Designing a minibinder against an SCP2 sterol-binding domain

The target, an SCP2 sterol-binding domain-containing protein from Gammaproteobacteria: MDFRAFLERRFQAAVAPDVDLTITLVAGGRRLTTFAVENGALRFDPPNEADVTFSFDTVERAVAVLGGTESPMDAFMAGAFRADGHLPLAFVLLGLFGSGDVTPPP

The starting binder, 70 residues long: SMLEVFELILYAYRTGILSADEYIEGMRYFFKVLAGYSKEEKEAVHKRIEEVLGELPPRVQEALRRMLRN

Computed backbone of the complex, before any changes:
Amino acid sequence: MDFRAFLERRFQAAVAPDVDLTITLVAGGRRLTTFAVENGALRFDPPNEADVTFSFDTVERAVAVLGGTESPMDAFMAGAFRADGHLPLAFVLLGLFGSGDVTPPP
Amino acid sequence: SMLEVFELILYAYRTGILSADEYIEGMRYFFKVLAGYSKEEKEAVHKRIEEVLGELPPRVQEALRRMLRN
């Protein structure tokens, strides 16, 4: 699976907050990717250090949670992933890739 | 769903992963993101907030009420 293309398809730019944040995704102890949310857009492999790290037990888990087929709450309570770093924004970032219905901005 | 994201943030606060100040900051961003979602998503979250609001400390409760007033 092309994980960058996957994230680009899931990213909900219309709801992205007006903040800059750099995220590393880890699964199975290996870094999957590092990307930044900057001015409502994804930028991969930014030069700065990550503000948040999401660590999933498996790649399949990361795909399921970020792809909206598995509840992030259920996965978190099961210990299937954790977040480290800037925690207030970490959990909100899941909404940027969430499975909810997004309406077009006015 | 954004309801599930709300539940996760609340769980993190109730278990001590997030301080009250961190929870308030996170919820401020959460509501900004939620604003772009469907009426159904918003209604589900707002109903859930009404269910738990009285269980939260007064300062947190006040902050959330302030955010809910557009």

The target's site is largely hydrophobic. It comprises helical residues from P72 to M77 and L87 to L96, flanked by loop residues such as V15 and P17 and by the tail from S99 onward. All structures and binding effects here are model predictions, and experiments might show otherwise. Each trial mutates the running best, initially the starting binder.

Trial 1 makes V33A in binder helix 2, where valine packs against target V15, P17, V92 and L96. With it in place, the binder is predicted to bind worse. Alanine only grazes V15 and L96, probably leaving this hydrophobic patch underfilled.

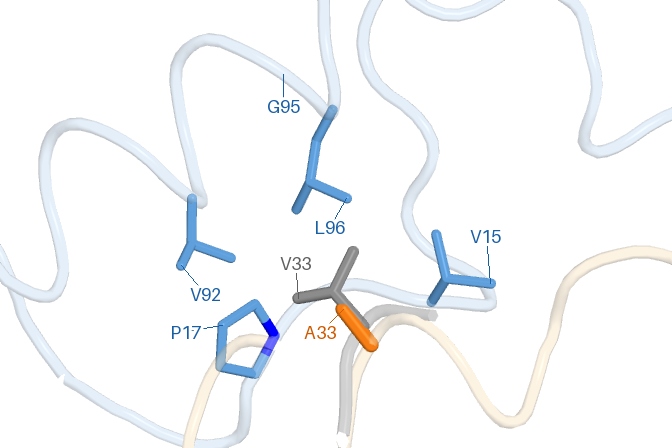
V33A near target V15, P17, V92 and L96, with the old side chain gray, the new one orange and target residues blue. Each close-up shows one of several predicted models, with close polar atoms joined by dashes; some don't hold up in repeat predictions, and the text doesn't count them.

Trial 2 makes E22A, also in helix 2, where glutamate rests on target P88. The mutation loosens the modelled grip. No reliable pose emerges, so lost packing against the proline is only a possible cause.

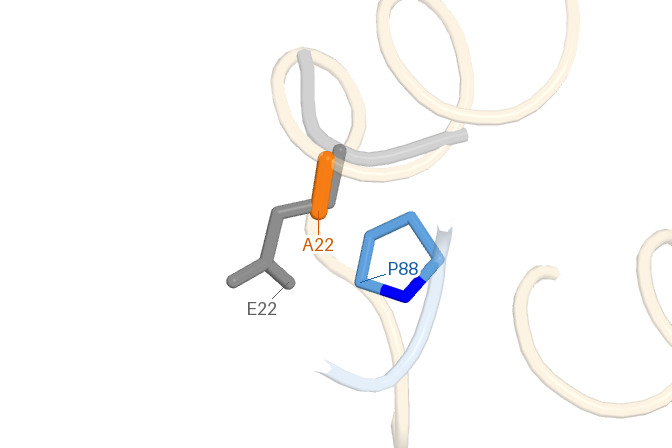
E22A beside target P88.

Trial 3 combines V33M, at the same hydrophobic patch, with E40Q in helix 3, where glutamate lies near the like-charged target D101. The predicted effect is roughly null. M33 keeps valine's partners and adds target G95, while Q40 makes no lasting contact. Both may be neutral, or their effects may cancel.

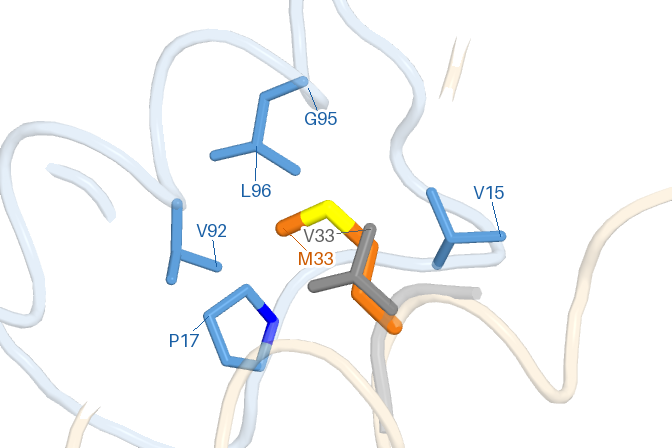
V33M with target V15, P17, V92, G95 and L96.

Trial 4 makes E25M, replacing another helix 2 glutamate that lies against target P88. The binder is expected to bind worse. Methionine leaves the proline and only brushes target H86, suggesting that extra hydrophobicity is of little use unless it packs.

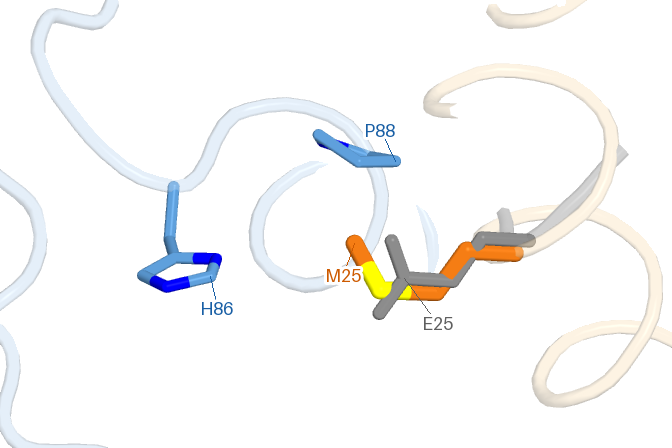
E25M near target H86 and P88.

Trial 5 makes G26S in helix 2, where glycine scarcely reaches target P88 and V92. Adding it improves the predicted grip, and it is carried forward. Serine packs on P88 and hydrogen-bonds to its backbone, apparently filling a small gap with a well-placed hydroxyl.

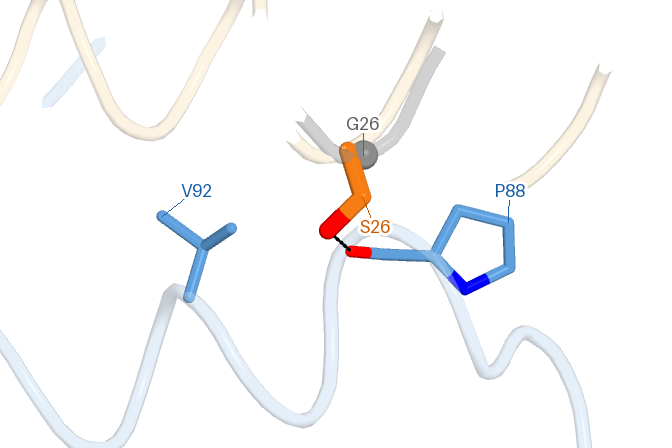
G26S near target P88 and V92.

Trial 6 makes M2W at the start of helix 1, where methionine lightly touches target G95 and S99. The computed effect is about null, and it is not kept. Tryptophan packs on target G95, L96 and S99, but binder G36 and Y37 lose backbone hydrogen bonds to target T103 and G95, respectively. The gains and losses may balance.

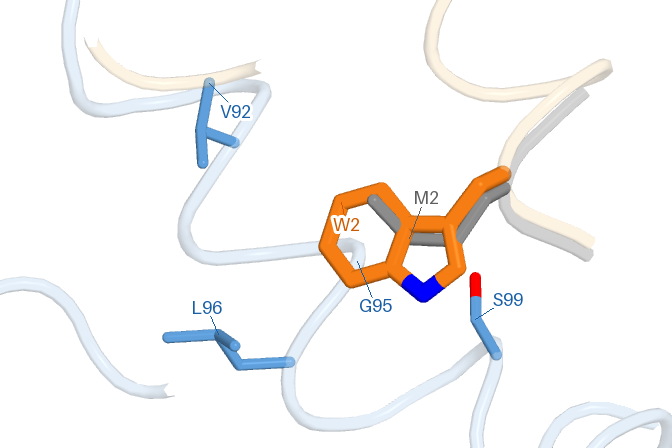
M2W near target G95, L96 and S99.

Trial 7 makes L8N in helix 1, where leucine nestles among target P72, M73, F76 and F91. Predicted binding is far worse. The model cannot place the variant with confidence, but a polar amide would be a poor match for this nonpolar cluster.

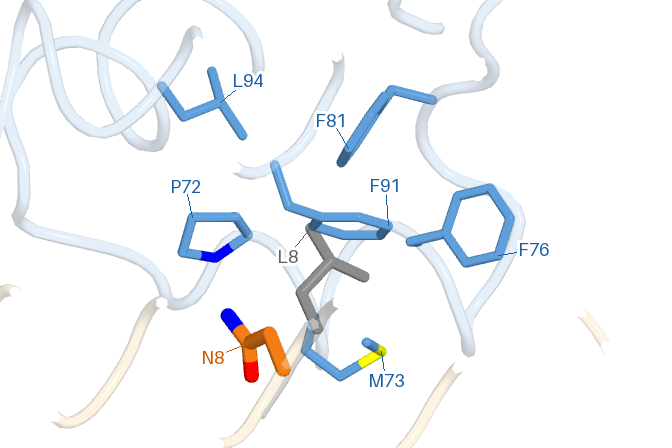
L8N among target P72, M73, F76 and F91.

Trial 8 makes E4L in helix 1, where glutamate touches target S71. The modelled grip is essentially unchanged, and the running best stands. Leucine touches the same serine, so this contact seems indifferent to charge.

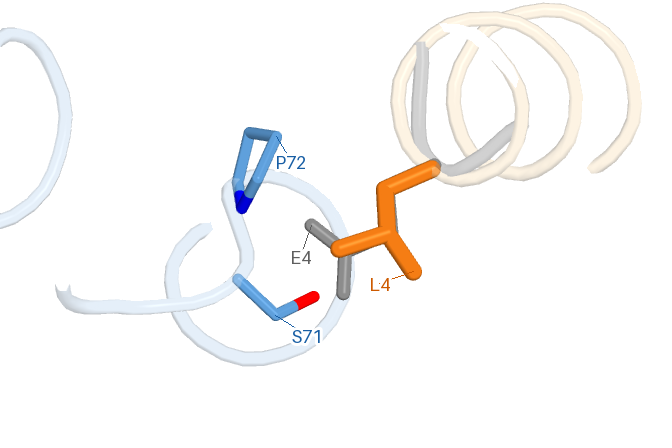
E4L beside target S71 and P72.

Trial 9 pairs Y37F with E41Q. Binder Y37, in the loop after helix 2, packs on target V15 and S99 through V102 and hydrogen-bonds to the G95 backbone; E41, in helix 3, skims target S99 to D101. The predicted effect is favorable, and both are kept. F37 loses the hydrogen bond but retains V15, S99 and V102, while Q41 bonds to the S99 backbone. Removing a negative charge near D101 may help, though neither mutation can be credited alone.

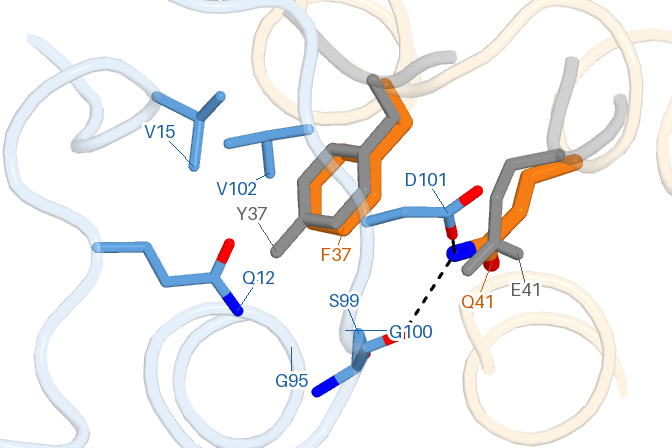
Y37F and E41Q near target V15, G95, S99, D101 and V102.

Trial 10 combines V5Q and I17L. Binder V5, in helix 1, lightly touches target P72, F91, V92, G95 and S99; I17, in the following loop, packs on target F76. The binder is predicted to bind far worse. Q5 bonds to the F91 backbone and L17 additionally reaches target L87 and F91, but binder L8 loses P72 and I9 loses F91. Helix 1 may be unseated, and either mutation could be responsible.

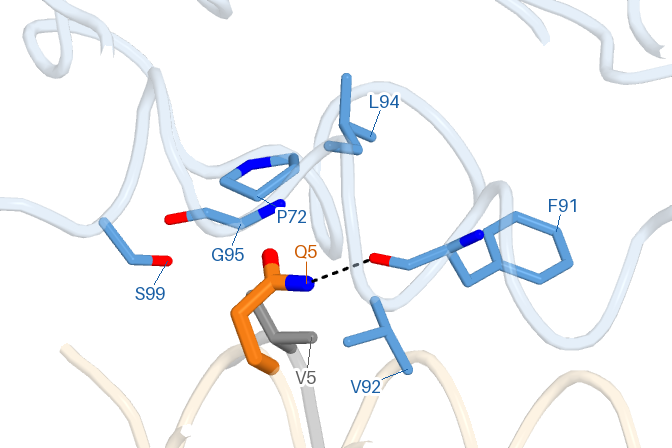
V5Q near target P72, F91 and G95.

Trial 11 makes M2W again, with methionine now packing on target G95 and S99. The modelled grip improves, and the mutation is carried forward. W2 hydrogen-bonds to target Q12, packs on Q12, V92, G95, L96 and V102, and makes backbone bonds with D101 and V102. Binder S1 and L3 also engage the target's tail, although V33 gives up V92 and L96. Only Y37F and E41Q distinguish this background from that of trial 6, so they plausibly let the tryptophan settle differently.

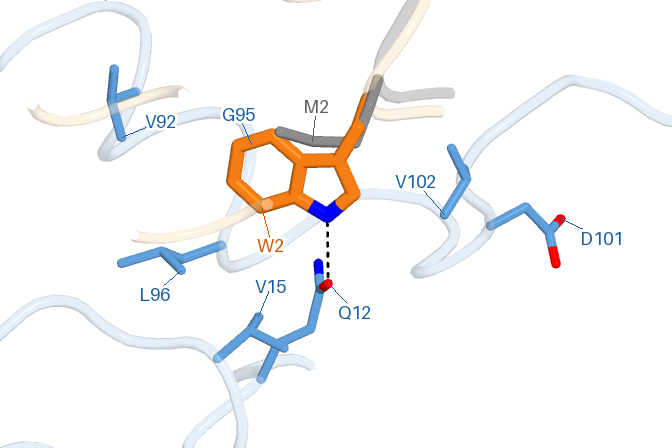
M2W among target Q12, V92, G95, L96, D101 and V102.

Trial 12 makes A12M in helix 1, where alanine sits against target F91. The computed effect is strongly unfavorable. Methionine reaches target F76 as well, but is probably too bulky for this close approach.

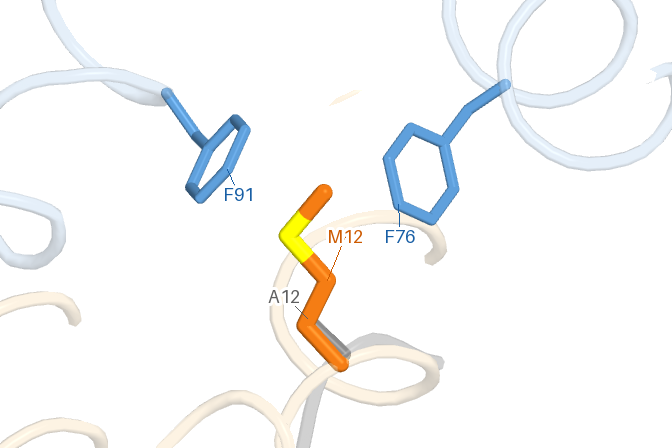
A12M beside target F76 and F91.

Trial 13 makes A12V, replacing the same alanine against target F91. Predicted binding is worse, though less so than with methionine. Valine also adds F76, while binder S1 and W2 lose some of their hold on the target's tail. Even modest extra bulk seems to crowd this spot.

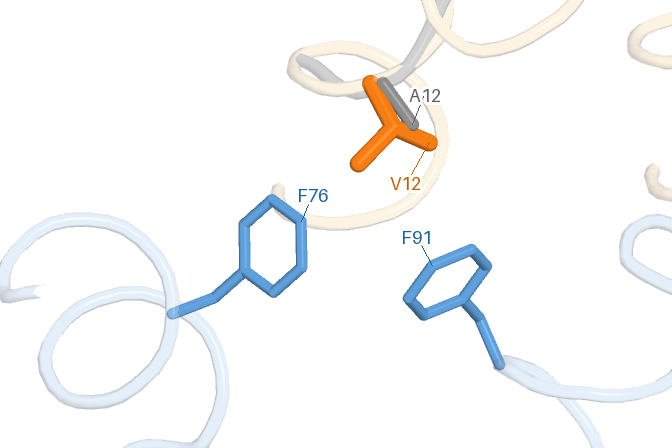
A12V beside target F76 and F91.

Trial 14 makes F30Q in helix 2, where phenylalanine makes only glancing contact with target V92. The modelled grip loosens greatly. Glutamine grazes target F91 and V92, and binder W2 loses its bond to target Q12. Such light contacts explain little; F30 may instead support the binder's own core.

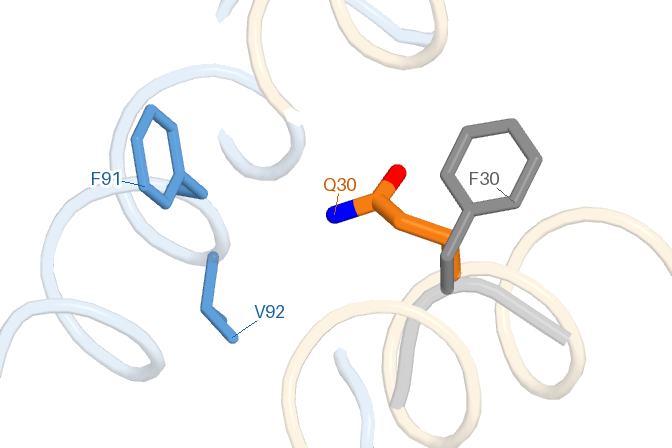
F30Q near target F91 and V92.

Trial 15 makes L18R in the loop between helices 1 and 2, where leucine packs on target L87. The predicted effect is strongly unfavorable. Arginine still meets L87, but binder S1 and W2 lose contacts with the target's tail. Placing a charge against a nonpolar partner is the likely cost.

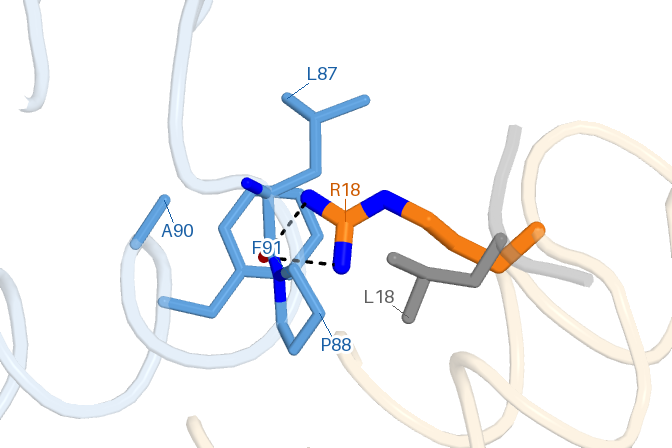
L18R near target L87, P88 and F91.

Trial 16 makes P58E in helix 4, where proline has no persistent contact with the target. The binder is expected to bind about the same, and the mutation is not kept. Glutamate also stays clear of the target, which probably explains the tolerance.

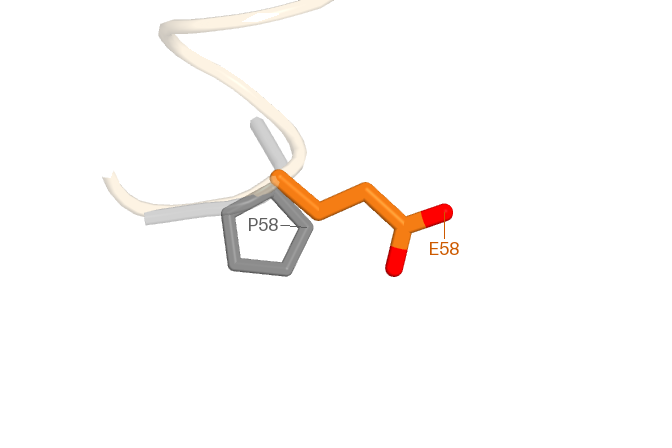
P58E, with no target residue close enough to draw.

Trial 17 makes S26N, replacing the serine that packs on target P88 and bonds to its backbone. The predicted grip is much looser. There is no trustworthy pose to inspect, but since glycine is tolerated and serine favored, asparagine is probably too large.

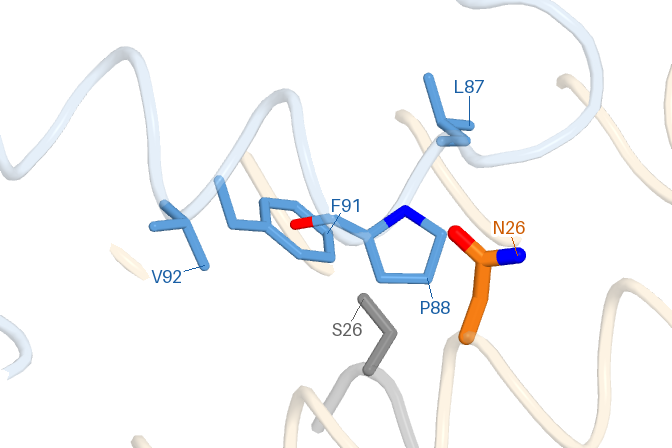
S26N near target L87, P88, F91 and V92.

The best design overall comes from trial 11 and carries M2W, G26S, Y37F and E41Q: SWLEVFELILYAYRTGILSADEYIESMRYFFKVLAGFSKEQKEAVHKRIEEVLGELPPRVQEALRRMLRN

It is predicted to bind far better than the starting binder, with a confidently modelled interface.

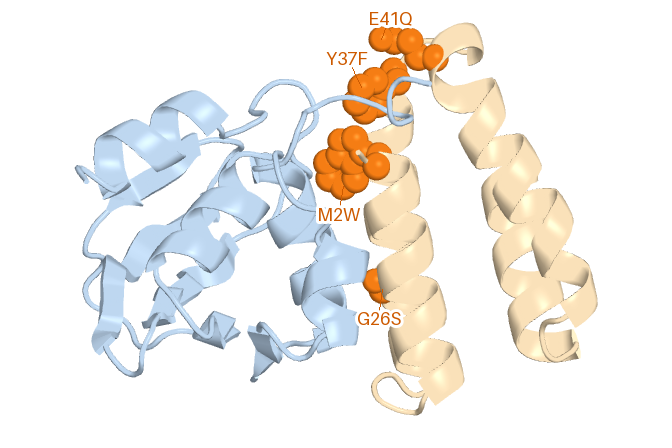
The final complex, with the target pale blue, the binder pale orange and side chains that differ from the start as orange spheres.

The predictions favor a close hydrophobic fit around target F76 and F91, with leucine at binder position 8 and a small alanine at 12, plus leucine at 18 against target L87. At target P88, they favor serine at binder position 26 and retaining glutamates 22 and 25. Binder position 33 suits valine, or perhaps methionine, against target V15 and P17. Toward target Q12 and the tail, they favor binder W2 in the company of F37 and Q41.

The predictions disfavor added bulk at binder positions 12 and 26, alanine at 33, polar or charged replacements at 8, 18 and 30, and V5Q together with I17L. Positions 4 and 58 appear more forgiving.